# Substitutions in a minibinder against a rhodanese domain-containing protein

The binder covers a patch of aromatic and aliphatic side chains, interspersed with charged residues, on the helices and loops of a rhodanese domain-containing protein from Campylobacterota. It is a 67-residue minibinder that meets this surface with its first helix and third strand. All structures and outcomes described here come from prediction, and none has been measured.

Target sequence: MKKTILALLLLGTSLFADLKQAWATPEFMEKNPNINIIDIRTPGEWRETGIVKDSVPIMFFNEQGRYDIPQFIAALDKVVKKGEVFALICRTGSRTGEVSRFLAKDLGYNVIDLKGGIMNMMHMGYKPVKYLK

Starting design: PSEEELRRRRAEAQRRARRIRKFVALIDRVDVDEVTVIAELIRRGGRLYLRFVVYVQGRVIPLVVQV

Folding the sequences together gives this model.
Amino acid sequence: MKKTILALLLLGTSLFADLKQAWATPEFMEKNPNINIIDIRTPGEWRETGIVKDSVPIMFFNEQGRYDIPQFIAALDKVVKKGEVFALICRTGSRTGEVSRFLAKDLGYNVIDLKGGIMNMMHMGYKPVKYLK
Amino acid sequence: PSEEELRRRRAEAQRRARRIRKFVALIDRVDVDEVTVIAELIRRGGRLYLRFVVYVQGRVIPLVVQV
């Protein structure tokens, strides 16, 4: 009988999901040096361009456009702590626009969608680090 | 926990389920009618969770969110 009081719902609501957008720029990285950045592109894309220094590559859509949400979440949770603000980056921002909304609005993550993606970074002169896997 | 608050939580779960359904339909490029999402409220270890089970094209995608 006992247990399961509404007060536990208040703990859940104290972890406010938040979706923010920012341009993917070298300035963003300089202002946020300790933020976890998740690169959701494909392994082929990581090898082709490199990745943002210290970003964590975790693919969401494979080359055929397929996905495995439970596997993605399991990998994400190994990198980000509950309630931690992190950023998502892809090639141009298209994929992260959809995925970041899903993660924030439906799954309760605190995520920054990096608009323009790594292409915007490189356009501004950023040199990604080599991905050697 | 009051019956009213549990009812609010279940209503929220249903709203989230509808959004998840649309998102999955979008990324799978299928009609929304081809996606079913079942939502339930689960109590474990003194904590409250939302569980969503997505059925699409013969696949089953379980998602759990702590609330």
């Amino acid at each position: 009988m006992k247990k399961t009081i509404l007060a536990l719902l208040l703990l859940g609501t104290s972890l406010f999901a938040d979706l923010k957008q920012a341009w993917a720029t070298p300035e963003f990285m300089e202002k946020n040096p300790n933020i976890n950045i998740i690169d959701i592109r494909t392994p082929g894309e990581w090898r082709e361009t490199g990745i943002v220094k210290d970003s964590v590559p975790i693919m969401f859509f494979n080359e055929q456009g397929r996905y495995d949400i439970p596997q993605f979440i399991a990998a994400l949770d190994k990198v980000v702590k509950k309630g931690e603000v992190f950023a998502l980056i892809c090639r141009t921002g298209s994929r992260t626009g959809e995925v970041s909304r899903f993660l924030a609005k439906d799954l309760g993550y605190n995520v920054i969608d990096l608009k323009g993606g790594i292409m915007n970074m490189m356009h501004m002169g950023y040199k990604p680090v080599k991905y050697l896997k | 926990p009051s019956e009213e608050e549990l009812r609010r939580r279940r209503a929220e779960a249903q709203r989230r389920a509808r959004r998840i359904r649309k998102f999955v339909a979008l990324i799978d490029r299928v009609d929304v009618d081809e996606v079913t999402v079942i939502a339930e409220l689960i109590r474990r270890g003194g904590r409250l969770y939302l569980r969503f089970v997505v059925y699409v094209q013969g696949r089953v995608i379980p998602l759990v969110v702590q609330v």

## 1. F23P/I27V

Both substitutions fall in the binder's first helix, where Phe23 rests against target Phe60, Glu98 and Phe102, and Ile27 against target Phe61 and Tyr67. The variant comes out far behind the starting design in the prediction, with no reliable placement on the target. Proline removes an aromatic ring and probably distorts the helix, while valine shortens a hydrophobic contact. Either could be responsible.

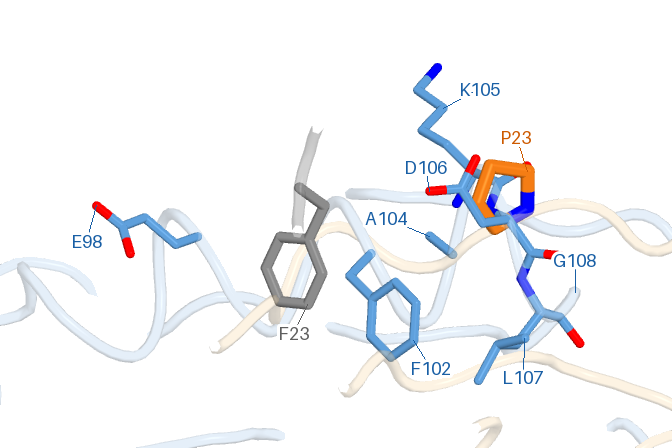
F23P laid onto the earlier design's pose, with the old side chain in gray, the new one in orange and target residues, including Glu98, Phe102 and Asp106, in blue. In every panel, a dashed line is a polar contact in that particular model; the text follows the consensus of the predictions, so the two can differ.

## 2. V24L

Binder Val24, in the same helix, only grazes target Tyr67. Leucine puts the design far behind in the prediction, and the arrangement of the complex becomes uncertain. The marginal original contact does not explain so large an effect.

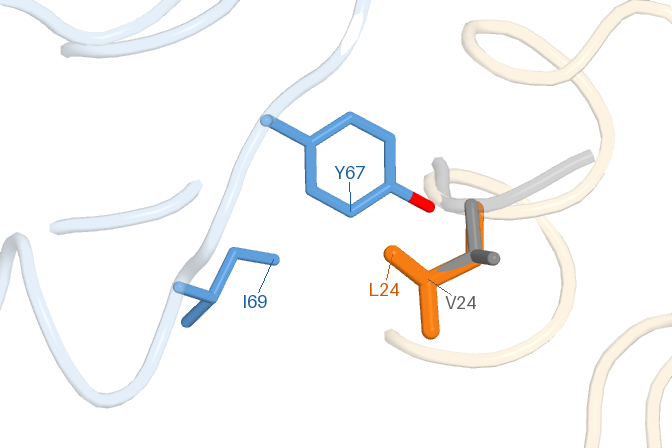
V24L beside target Tyr67 and Ile69.

## 3. D28N

Asp28 on the binder helix lies against target Tyr67 and forms a hydrogen bond with it. With asparagine here, the variant falls far behind and has no dependable predicted pose. Asparagine is similar in size and can also form hydrogen bonds, so the contacts alone leave the result unexplained.

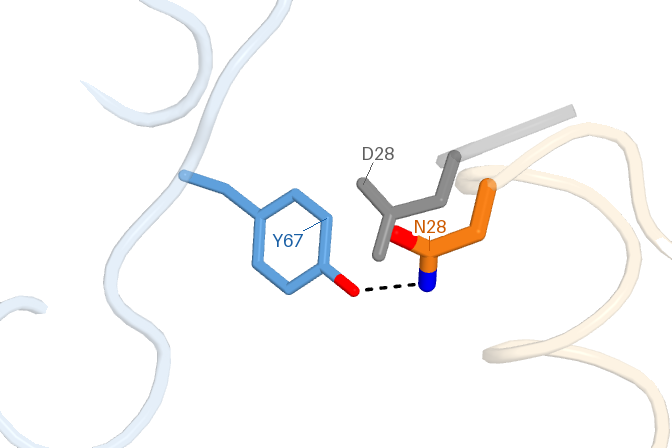
D28N beside target Tyr67.

## 4. G46L/V67N

Both positions are in binder loops: Gly46 has no stable contact with the target, and the terminal Val67 just brushes target Gly12. The prediction places the pair far behind and does not settle on a complex. The loop may need the backbone flexibility of glycine, but the effects of the two substitutions cannot be separated.

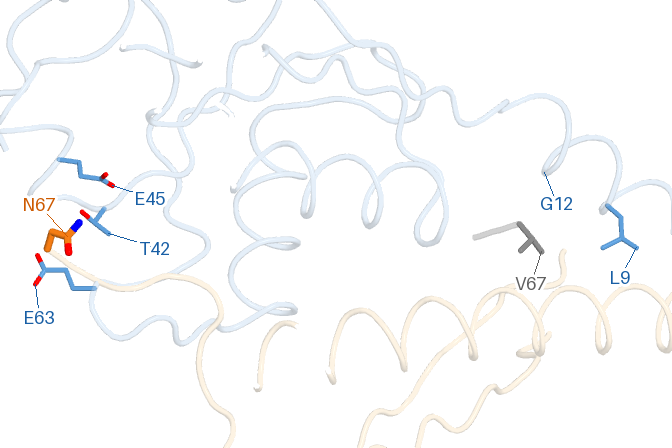
V67N superimposed on the earlier design's pose, with target Leu9, Gly12, Thr42, Glu45 and Glu63.

## 5. D28M

Methionine replaces binder Asp28, the hydrogen-bond partner of target Tyr67. This variant comes out far behind, without a well-defined pose, and the starting design remains the best design so far. A long nonpolar side chain probably cannot replace the bond to the tyrosine, although D28N shows that polarity alone is not enough.

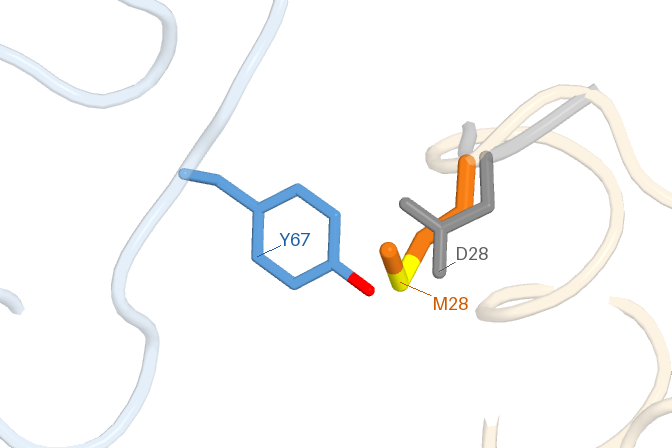
D28M laid onto the earlier design's pose, next to target Tyr67.

## 6. L26R

Leu26 on the binder helix makes only glancing contact with target Glu98. Arginine moves the design far ahead in the prediction, and L26R is carried forward.

Arg26 lies along Glu98 and forms a salt bridge with it. The pose also shifts: binder Arg59 gains a hydrogen bond to target Tyr67, while binder Ile61 loses contact with that residue. The likely benefit is that a long, positively charged side chain complements a carboxylate to which leucine offers little.

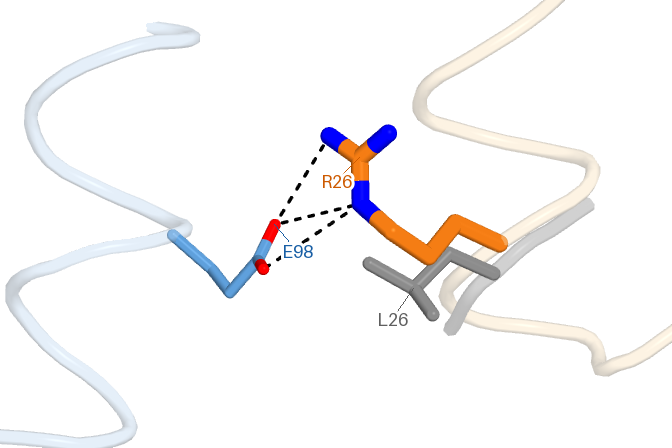
L26R beside target Glu98.

## 7. F23V

In the best design so far, binder Phe23 sits against target Glu98 and Phe102. The valine variant comes out far behind, and its position on the target is unresolved. Valine is hydrophobic but probably too short to cover the same surface, and its branching near the backbone is less suited to a helix.

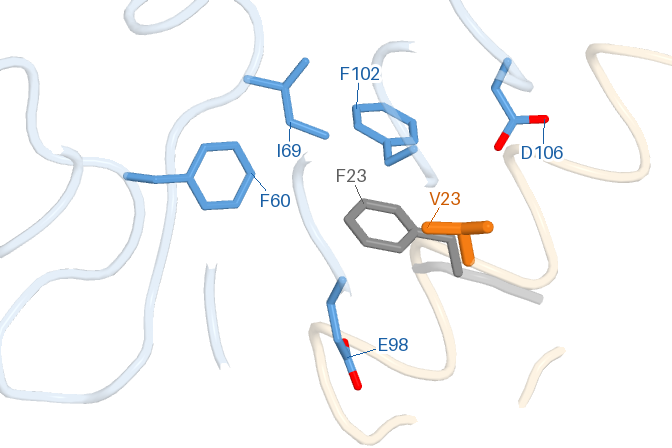
F23V with target Phe60, Ile69, Glu98, Phe102 and Asp106.

## 8. R16H/Q66Y

Arg16 on the binder helix contacts target Asp106 and donates a hydrogen bond to its backbone, while Gln66 on the third strand lightly touches target Lys82. Together the substitutions leave the design far behind in the prediction, with no trustworthy pose. Histidine may lack the reach for the backbone bond, though the bulkier tyrosine could also contribute.

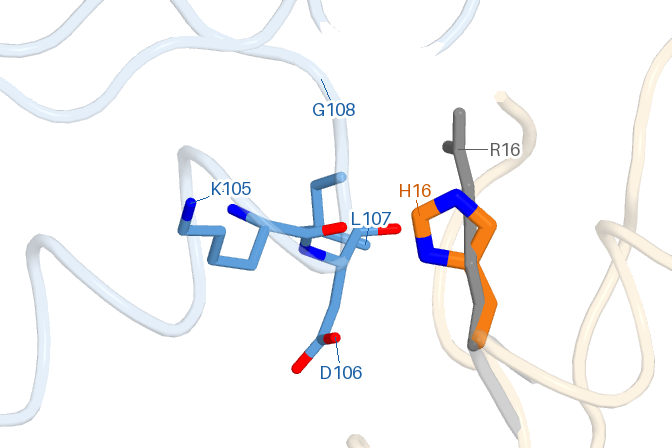
R16H superimposed on the earlier design's pose, with target Lys105, Asp106, Leu107 and Gly108.

## 9. F23N

Asparagine takes the place of binder Phe23, whose ring meets target Glu98 and Phe102. The variant ends up far behind, and the prediction cannot place it reliably. A small polar residue thus fares like a small hydrophobic one, suggesting that this site needs a broad nonpolar surface.

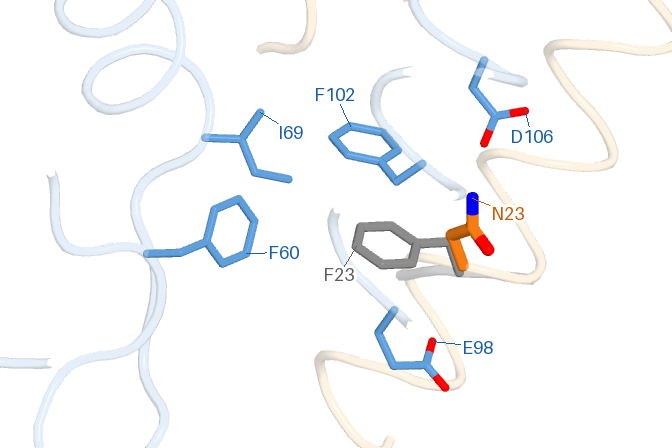
F23N laid onto the earlier design's pose, among target residues including Phe60, Glu98 and Phe102.

## 10. R9L

Arg9, early in the binder helix, has no persistent contact with the target. The leucine variant comes out ahead in the prediction, so R9L joins L26R in the best design so far.

Leu9 just reaches target Thr13, and binder Ile61 regains its contact with target Tyr67. These small changes do not clearly account for the gain. One possibility is that leucine reduces charge repulsion in an arginine-rich stretch while still favoring a helix.

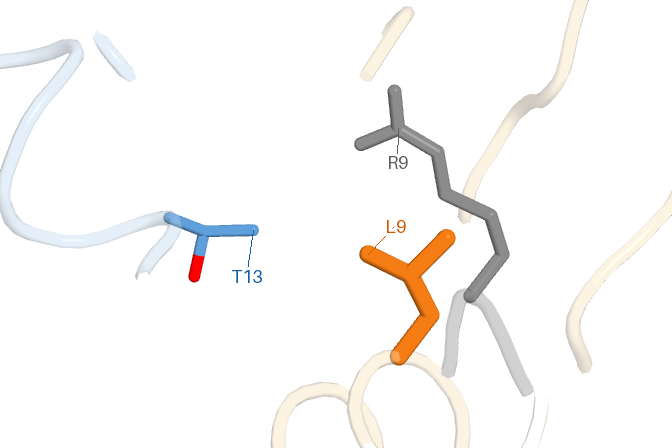
R9L beside target Thr13.

## 11. I20H/V65L

Ile20 on the binder helix rests on target Asp106, and Val65 on the third strand rests on target Leu107. In the prediction this variant drops far behind and lacks a convincing pose. Both substitutions change the shape presented to adjacent target residues, which may spoil a close fit, but neither is tested alone.

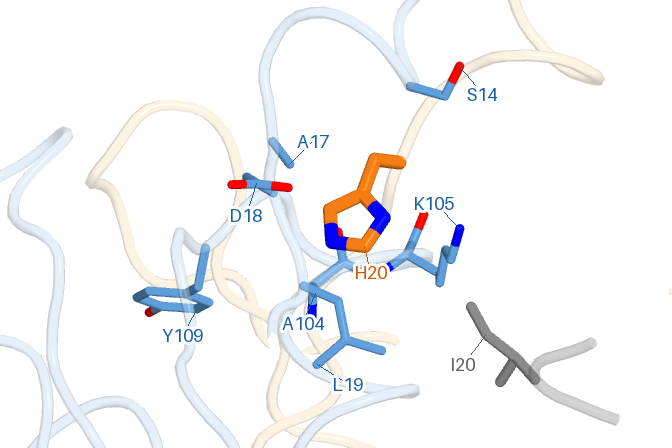
I20H overlaid on the earlier design's pose, with target residues including Asp18, Ala104, Lys105 and Tyr109.

## 12. R16L

This substitution changes only binder Arg16, which lies against target Asp106 and bonds to its backbone. Leucine sends the design far behind, with no clear predicted arrangement on the target. Its side chain cannot donate a hydrogen bond, so loss of the backbone interaction is a plausible cause.

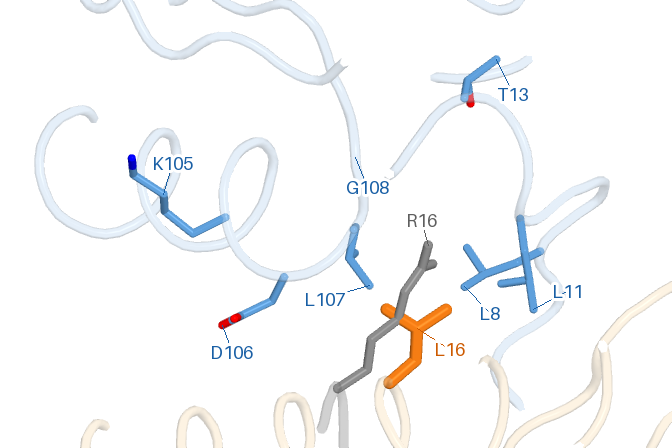
R16L with target residues including Lys105, Asp106, Leu107 and Gly108.

## 13. R8A/L50F

Neither Arg8 on the binder helix nor Leu50 on its second strand touches the target consistently. The variant comes out about level with the best design so far, and the substitutions are not kept.

Ala8 grazes target Thr4 and Phe50 meets target Leu15. Binder Glu5 and Leu9 also gain contacts with target Ala7 and Leu15, respectively. All of these involve the target's N-terminal segment, where extra contact appears to add little.

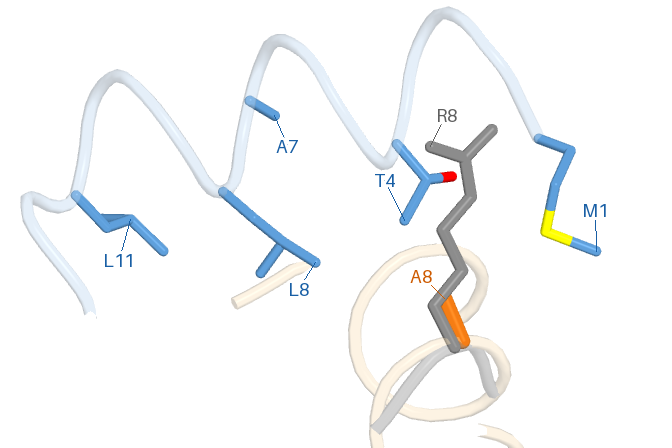
R8A with target Met1, Thr4, Ala7, Leu8 and Leu11.

## 14. V24F/D28S

Both binder helix residues face target Tyr67: Val24 only skims it, while Asp28 rests against it and forms a hydrogen bond. The pair comes out ahead in the prediction and is carried forward with R9L and L26R.

Phe24 fits against target Tyr67, Ile69 and Phe102, and Ser28 keeps the hydrogen bond to Tyr67. On the binder's third strand, Arg59 now lies against Tyr67 as Ile61 leaves it, and Leu63 exchanges target Ile69 for Leu107. Binder Arg26 loses its close packing with target Glu98 but retains the salt bridge.

The flat ring may suit this aromatic patch in a way that leucine does not, and serine may make room for it while preserving the bond. Neither substitution can be credited alone, and the earlier variants at these positions were made in a different background.

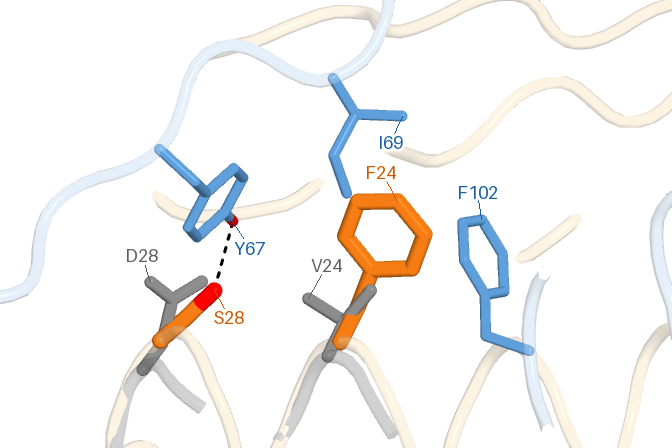
V24F/D28S with target Tyr67, Ile69 and Phe102.

## 15. I27H

Ile27 on the binder helix sits against target Phe61 and Tyr67. The prediction puts the histidine variant far behind the best design so far.

His27 keeps both aromatic neighbors and adds a hydrogen bond to target Glu98. Among other changes, binder Arg29 bonds to the backbone of target Gln64, and binder Leu63 loses contact with target Phe102. The added contacts may fail to repay the cost of partly burying a polar ring in a hydrophobic site.

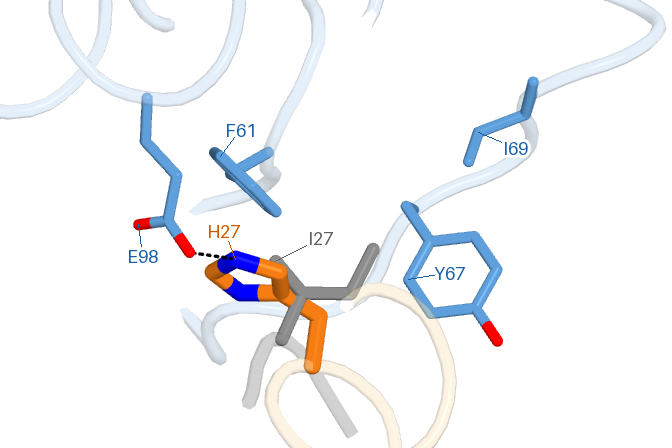
I27H with target Phe61, Tyr67, Ile69 and Glu98.

## 16. R16Y

Tyrosine replaces binder Arg16, which contacts target Asp106 and hydrogen-bonds to its backbone. The variant comes out far behind in the prediction.

Tyr16 still touches Asp106, but the hydrogen bond is gone, the pose shifts, and binder Phe23 loses contact with target Phe60. Together with the histidine and leucine variants, this suggests that the position depends on arginine's reach, hydrogen bonding or charge, which bulk cannot replace.

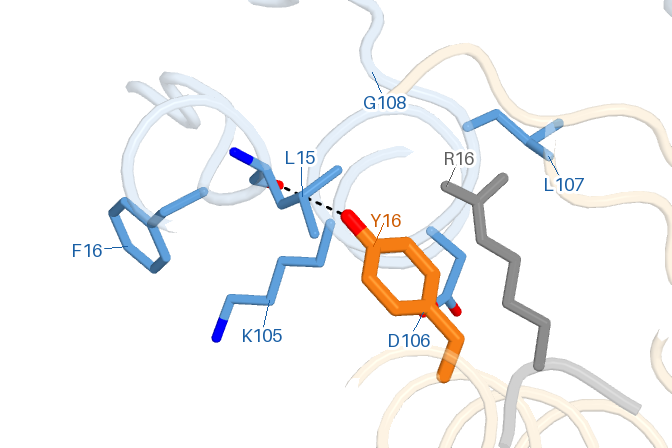
R16Y with target residues including Leu15, Phe16, Lys105 and Asp106.

## The best design and what the target favors

The best design overall is variant 14, which carries R9L/V24F/L26R/D28S and comes out far ahead of the starting design, with a confidently predicted interface.

Final sequence: PSEEELRRLRAEAQRRARRIRKFFARISRVDVDEVTVIAELIRRGGRLYLRFVVYVQGRVIPLVVQV

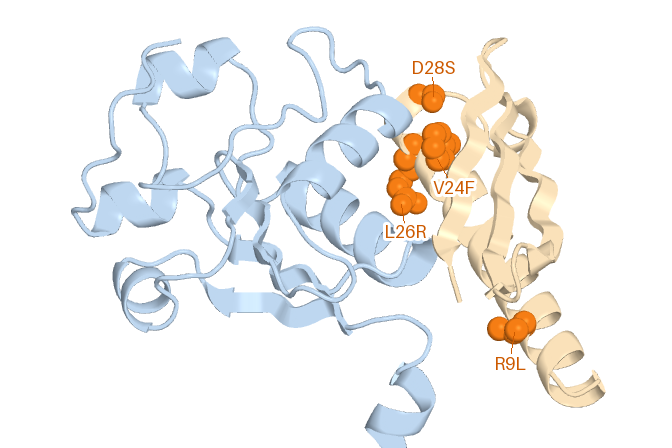
The whole final complex, with the target in pale blue, the binder in pale orange and the side chains that differ from the start as orange spheres.

The predictions favor a binder helix with a hydrophobic center. Binder Phe23, Phe24 and Ile27 together cover target Phe60, Phe61, Tyr67, Ile69 and Phe102, with aromatic rings preferred at 23 and, in combination with Ser28, at 24. Binder Ile20 rests on target Asp106, and Ile61, Leu63 and Val65 of the third strand extend the nonpolar surface over target Pro70, Phe102 and Leu107, although these positions are not tested individually.

Around this center, the predictions favor polar side chains with specific partners. Binder Arg26 pairs with target Glu98, and binder Arg16 bonds to the backbone of target Asp106. Binder Ser28 and Arg59 both bond to target Tyr67. The modelled interface also has binder Arg19 engaging target Asp106 and the Lys105 backbone, and binder Gln66 bonding to target Lys82.

On the binder, the predictions argue against small side chains at 23, histidine at 27 and loss of arginine at 16. Leucine at 24 and asparagine or methionine at 28 are also disfavored in the starting background. Additional contacts do not by themselves improve predicted binding, which appears to depend more on nonpolar side chains that fit the aromatic patch and arginines that reach the acidic residues beside it.